Scientist: The target is a PilZ domain-containing protein from Zooshikella, possibly just one domain of it: MNDRRKEQRISIAQPLEVYDVHTEHKLGSLVDLSYSGFMLLTTQSISPSRIFQCRLHLTDVPKEERTLNLGVECLWATPSNAPTLFWAGFHIIDISESAQSALEQFIDAHSEAYQTSESNS

The starting design is a 69-residue minibinder: LSLEERVERVLKRLAETAPHEEFERAMEEAFEYVYEEARRRPELEEEAEEALIWLLIFHHNELRRRAAQ

Computed backbone of the complex, before any changes:
Amino acid sequence: MNDRRKEQRISIAQPLEVYDVHTEHKLGSLVDLSYSGFMLLTTQSISPSRIFQCRLHLTDVPKEERTLNLGVECLWATPSNAPTLFWAGFHIIDISESAQSALEQFIDAHSEAYQTSESNS
Amino acid sequence: LSLEERVERVLKRLAETAPHEEFERAMEEAFEYVYEEARRRPELEEEAEEALIWLLIFHHNELRRRAAQ
């Protein structure tokens, strides 16, 4: 039973940044990423149900696919162990077909990278 | 070395070798260390925030890795 592959999440070893398009400020640092959403660590206390237009800047992809534009909804937020930082989970509610393809390719590529170096750790 | 680099070197080694309780205690000590350095030296505020972000993400990832075993 591998239906949970649709909800596969990859952990991000180096911080990627997500920016709020309207304010042009950092919304948060990416913690994990799946085909349908992501979790951030943010300095903002974000209420569930808030909607954002975001840019996610990818590494290791061609320049034309490096920046994804996403509409997202905050599903939950909770304080972290650090008093100025919050965990927040988001669902992707608006994404173009080309951005979805880039997202999926990025996630798949990170899964393969883990496989090639797993036993040497 | 930055605050992040100091805690990273120690914690990556402990994540590979230490039992869970020892690792968690080291994580708590690393958070405390960064907080105290930032309080004592306000000029380190940005560096401390970066270190706290790293610590939180590292801890999250390590817990997920250990839970998958």

Where do they meet?

Colleague: The binder's third helix lies across the target's strand residues V31, M39, L41 and W87. Toward one end, binder Y35 and L52 meet the target loop at P83 and A82; toward the other, binder N61 hydrogen-bonds to target S11 and R64 forms a salt bridge with target D32. All structures and binding effects here are predictions, not measurements. Each candidate is compared with the baseline, the best design so far.

Scientist: Binder H60 rests against target V31 and M39. What does H60->F do?

Colleague: Predicted affinity decreases, so the baseline stays. Phenylalanine keeps those contacts and adds target W87, but it lacks histidine's polar atoms, which may matter near target D32.

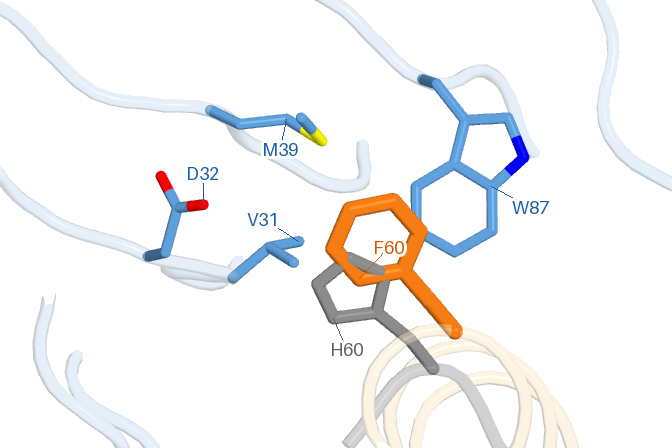
H60->F beside target V31, D32, M39 and W87, with the old side chain gray, the new one orange and target residues blue. Throughout, dashed lines are the polar contacts of just the one model drawn; only those that persist from model to model count as bonds in the text.

Scientist: And E49->M, where the glutamate only grazes target T43?

Colleague: That is predicted to be neutral and isn't kept. Methionine reaches target L85, and binder R64 gains a hydrogen bond to target S11, but neither brings a clear advantage.

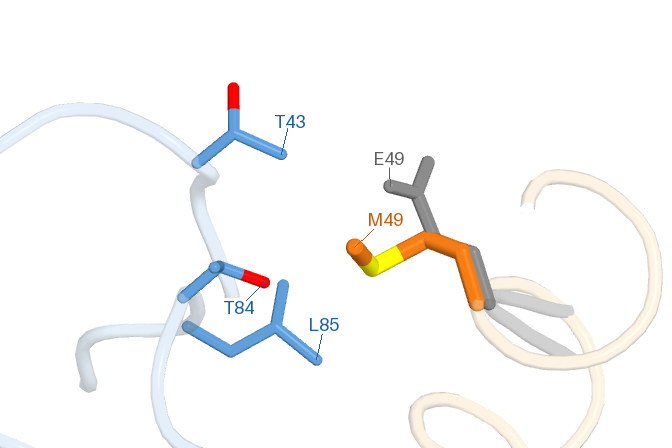
E49->M with target T43, T84 and L85.

Scientist: Binder L56 nestles among target L41, S80, L85 and W87. What about L56->K?

Colleague: It is far less likely to bind, by the model, and is dropped. No reliable bound arrangement emerges, probably because a charge is costly to bury in this largely hydrophobic pocket.

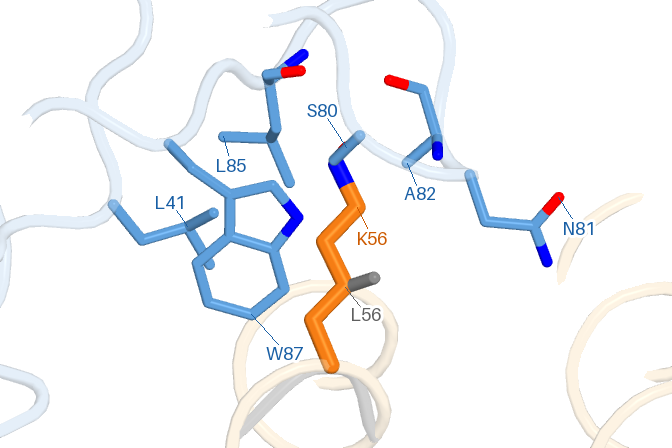
L56->K laid onto the earlier design's pose, with target L41, S80, L85 and W87.

Scientist: Suppose L56->V in that pocket comes with N61->S, at the hydrogen bond to target S11.

Colleague: The predicted effect is negative, so neither stays. The binder's placement is uncertain. Valine may be too short to fill the pocket, though the two edits can't be separated.

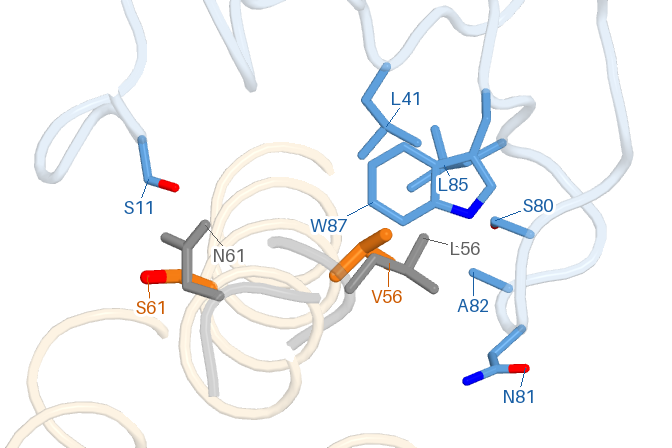
L56->V and N61->S with target S11, L41, L85 and W87.

Scientist: Back at H60, against target V31 and M39, how does H60->Y fare?

Colleague: It is predicted to boost binding and becomes the baseline. Tyrosine keeps both contacts and hydrogen-bonds to target D32. Since phenylalanine lost ground, the hydroxyl is the likely advantage. Target L41 also trades its contact with binder I53 for one with I57.

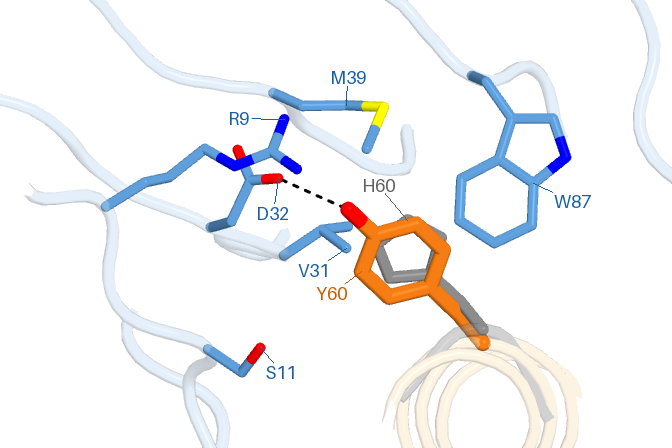
H60->Y with target V31, D32, M39 and W87.

Scientist: What about L56->I, in the pocket by target L41 and W87?

Colleague: Predicted affinity decreases sharply, and leucine stays. The model can't settle on a complex. Isoleucine is the same size but branches nearer the backbone, so shape seems to matter as well as hydrophobicity.

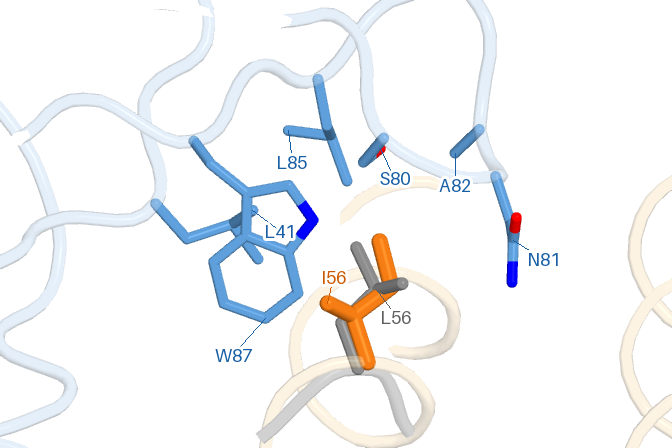
L56->I with target L41, S80, L85 and W87.

Scientist: Take L56->F, I57->H and R64->M together. L56 fills its pocket, I57 touches target V31 and L41, and R64 now sits near the like charge of target R9.

Colleague: The set is predicted to be strongly deleterious and is discarded. With no dependable pose, the cause is unclear. Crowding at 56 is plausible, as is a poor fit for polar histidine at 57.

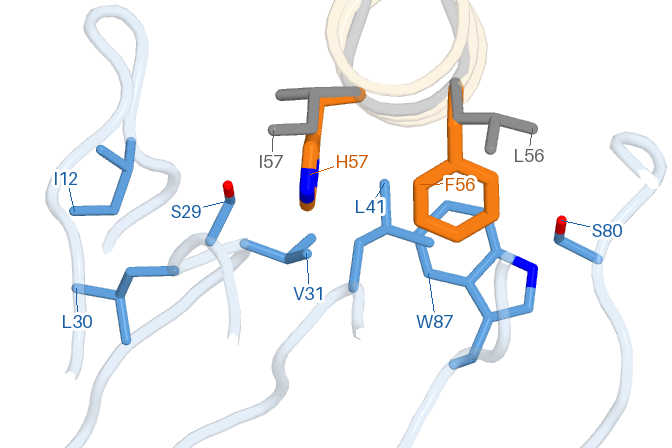
L56->F and I57->H laid onto the earlier design's pose, with target I12, V31, L41 and W87.

Scientist: Next are Y35->D and E49->R. The tyrosine leans on target P83, and the glutamate skims T43.

Colleague: This candidate is less likely to bind, by the model, so the baseline holds. Aspartate loses P83, while arginine still only skims T43. Binder F31 picks up target N81, but that may not make up for losing a ring against proline.

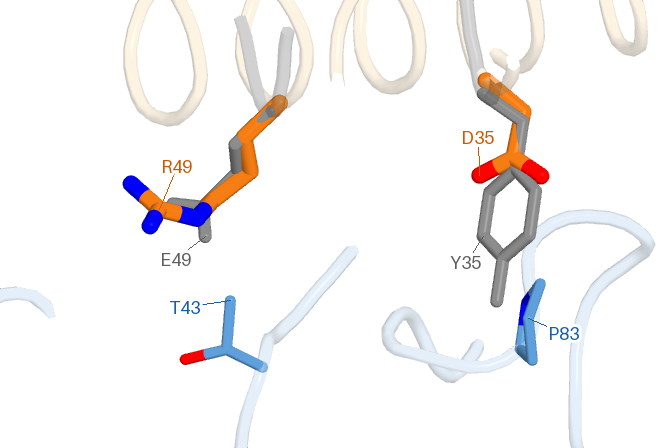
Y35->D and E49->R with target T43 and P83.

Scientist: How about Y35->M, I57->V and N61->S? The old residues meet target P83, the V31 and L41 pair, and S11, respectively.

Colleague: Together they are predicted to diminish binding, and none is kept. Methionine retains P83 and serine the S11 bond, while binder I53 regains target L41 and Y60 settles against D32. Valine only brushes target I12, V31, L41 and W87, so looser packing is a possible cause.

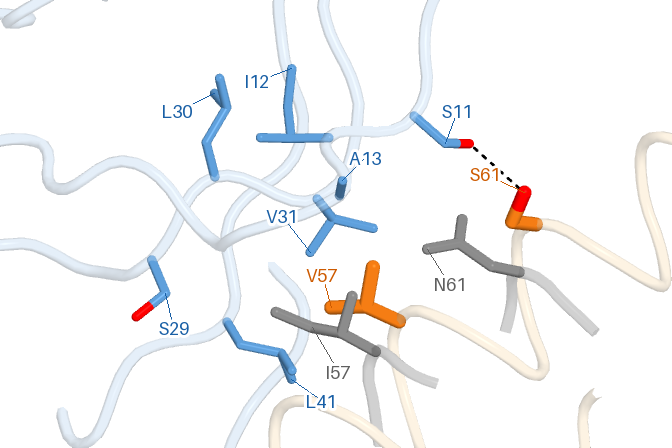
I57->V and N61->S with target S11, I12, V31 and L41.

Scientist: Binder I53 lies against target L85. What happens with I53->E?

Colleague: The predicted effect is strongly negative, so isoleucine remains. No convincing complex forms in the model; a carboxylate is presumably a poor partner for that leucine.

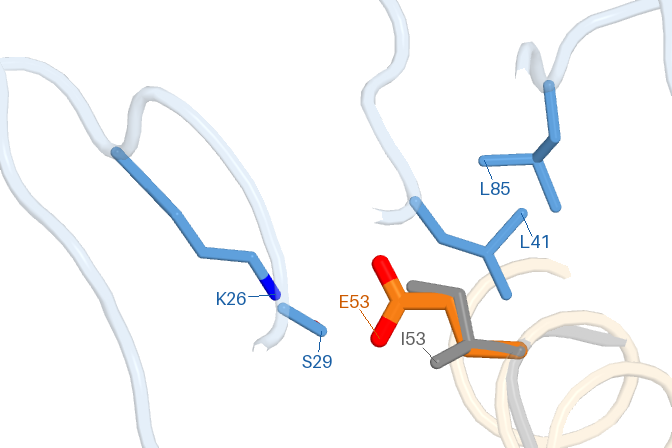
I53->E laid onto the earlier design's pose, with target K26, S29, L41 and L85.

Scientist: Consider E4->R, H20->M and Y60->H. The first two have no lasting hold on the target, while Y60 touches V31 and M39 and bonds to D32.

Colleague: Predicted affinity decreases, and the baseline is unchanged. R4 and M20 stay clear of the interface, and histidine keeps only V31. Losing the D32 bond and M39 contact is the likeliest reason, consistent with the earlier comparison at 60.

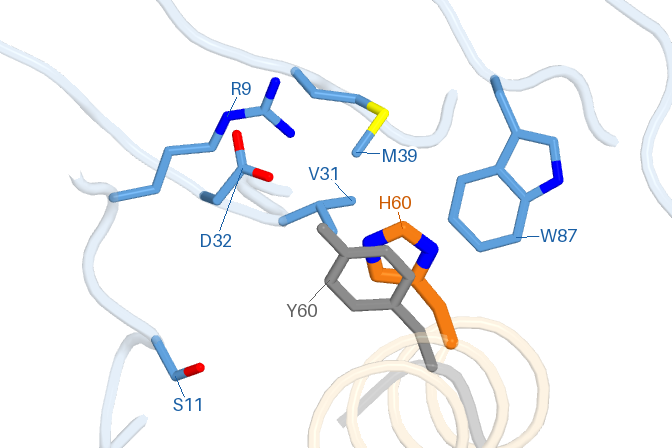
Y60->H with target V31, D32, M39 and W87.

Scientist: And L56->Y, among target L41, S80, L85 and W87?

Colleague: That is predicted to diminish binding greatly and is set aside. The docking becomes unreliable, perhaps because the ring is too bulky for the space leucine occupies.

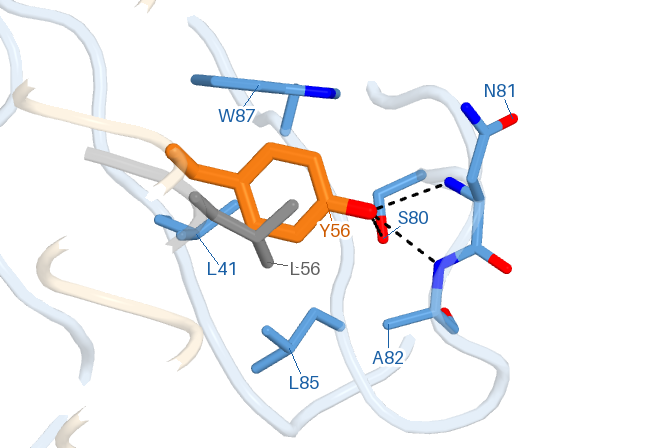
L56->Y with target L41, S80, L85 and W87.

Scientist: What of P19->S, H20->M and Y35->F? Of the old residues, only Y35 engages the target, at P83.

Colleague: The combination is predicted to be beneficial, and all three enter the baseline. Phenylalanine touches target A82 as well as P83, and binder Y60 rests against D32. A plain ring may suit that nonpolar patch, though S19 and M20, away from the target, could help through the binder's fold.

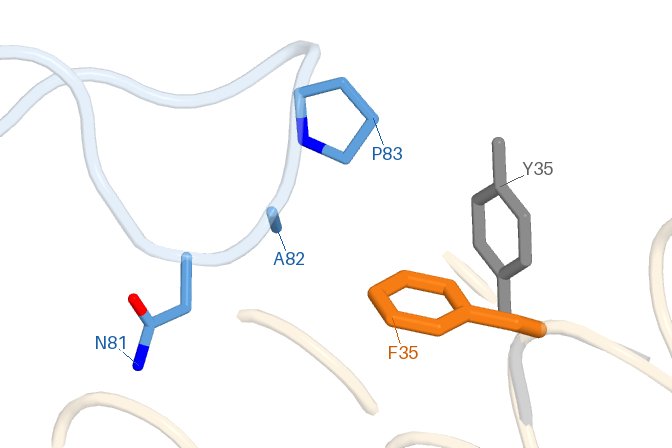
Y35->F with target N81, A82 and P83, the old binder laid onto the new pose.

Scientist: What does I53->F do to the spot facing target L85?

Colleague: By the model, it is much less likely to bind, so it goes no further. Its position on the target is unresolved. With glutamate also disfavored, this spot seems to need a compact hydrophobic residue.

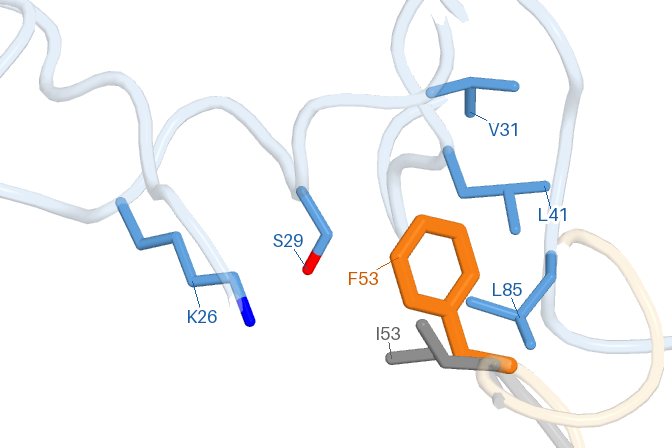
I53->F laid onto the earlier design's pose, with target S29, V31, L41 and L85.

Scientist: Now Y60->W with A68->V. Y60 contacts target V31, M39 and D32, with its hydrogen bond, while A68 has no regular partner.

Colleague: Predicted affinity decreases steeply, and both are left behind. Tryptophan touches V31, M39 and W87 but loses D32; valine stays unengaged. As with phenylalanine, reaching W87 seems no substitute for a suitable polar group, though A68->V isn't tested alone.

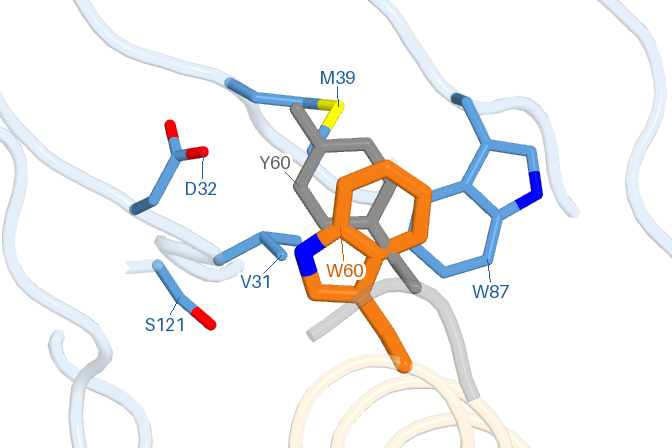
Y60->W with target V31, D32, M39 and W87.

Scientist: And E16->K with I57->F? E16 doesn't engage the target, and I57 sits against V31 and L41.

Colleague: The predicted effect is positive, and both join the baseline. Phenylalanine gives up L41, keeps V31 and spreads along the target loop at I12, A13, Q14 and P15. Binder R64 gains a hydrogen bond to the backbone of target I10. The ring's broader reach is the likely reason, although K16, still off the interface, may contribute.

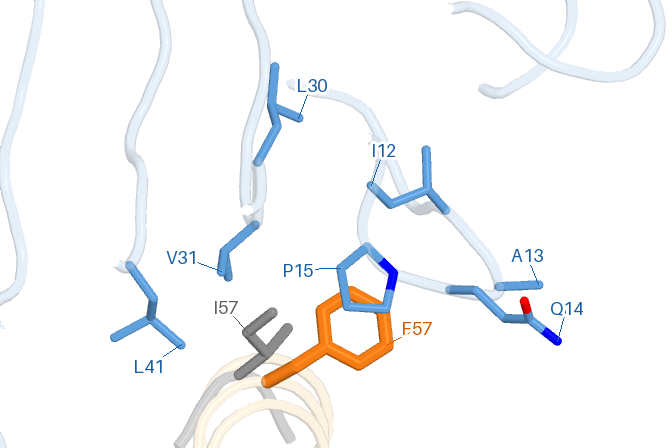
I57->F with target I12, A13, Q14, P15 and V31.

Scientist: Which design comes out best overall?

Colleague: That last candidate, carrying E16->K, P19->S, H20->M, Y35->F, I57->F and H60->Y. Its interface is confidently modelled, and it is predicted to be far more likely to bind than the start: LSLEERVERVLKRLAKTASMEEFERAMEEAFEYVFEEARRRPELEEEAEEALIWLLFFHYNELRRRAAQ

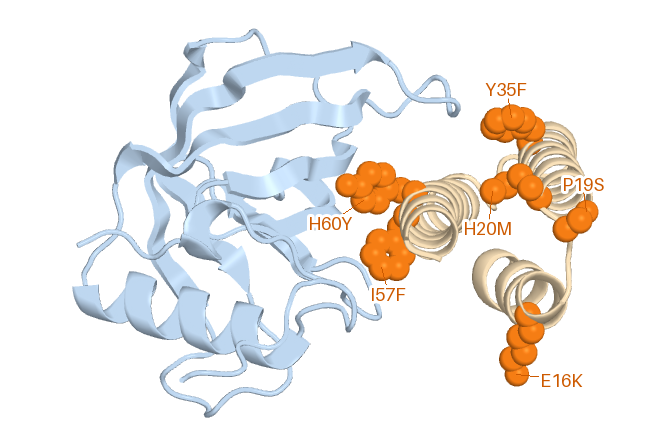
The final complex, target pale blue and binder pale orange, with side chains that differ from the start as orange spheres.

Scientist: So what does this target want from a binder?

Colleague: The predictions favor a closely fitted hydrophobic center: binder L56 among target L41, S80, L85 and W87, with I53 against L85 and L52 against A82. Around it they favor aromatic rings. Binder Y60 covers target V31 and M39 while bonding to D32. F57 along target I12 to P15 and F35 on A82 and P83 also appear favorable, though each arrived with other edits. At the edge, binder R64, never changed alone, forms salt bridges with target D32 and E112 and bonds to the I10 backbone.

They argue against charges or large rings at binder 53 and 56, branching near the backbone at 56, and giving up the tyrosine hydroxyl at 60.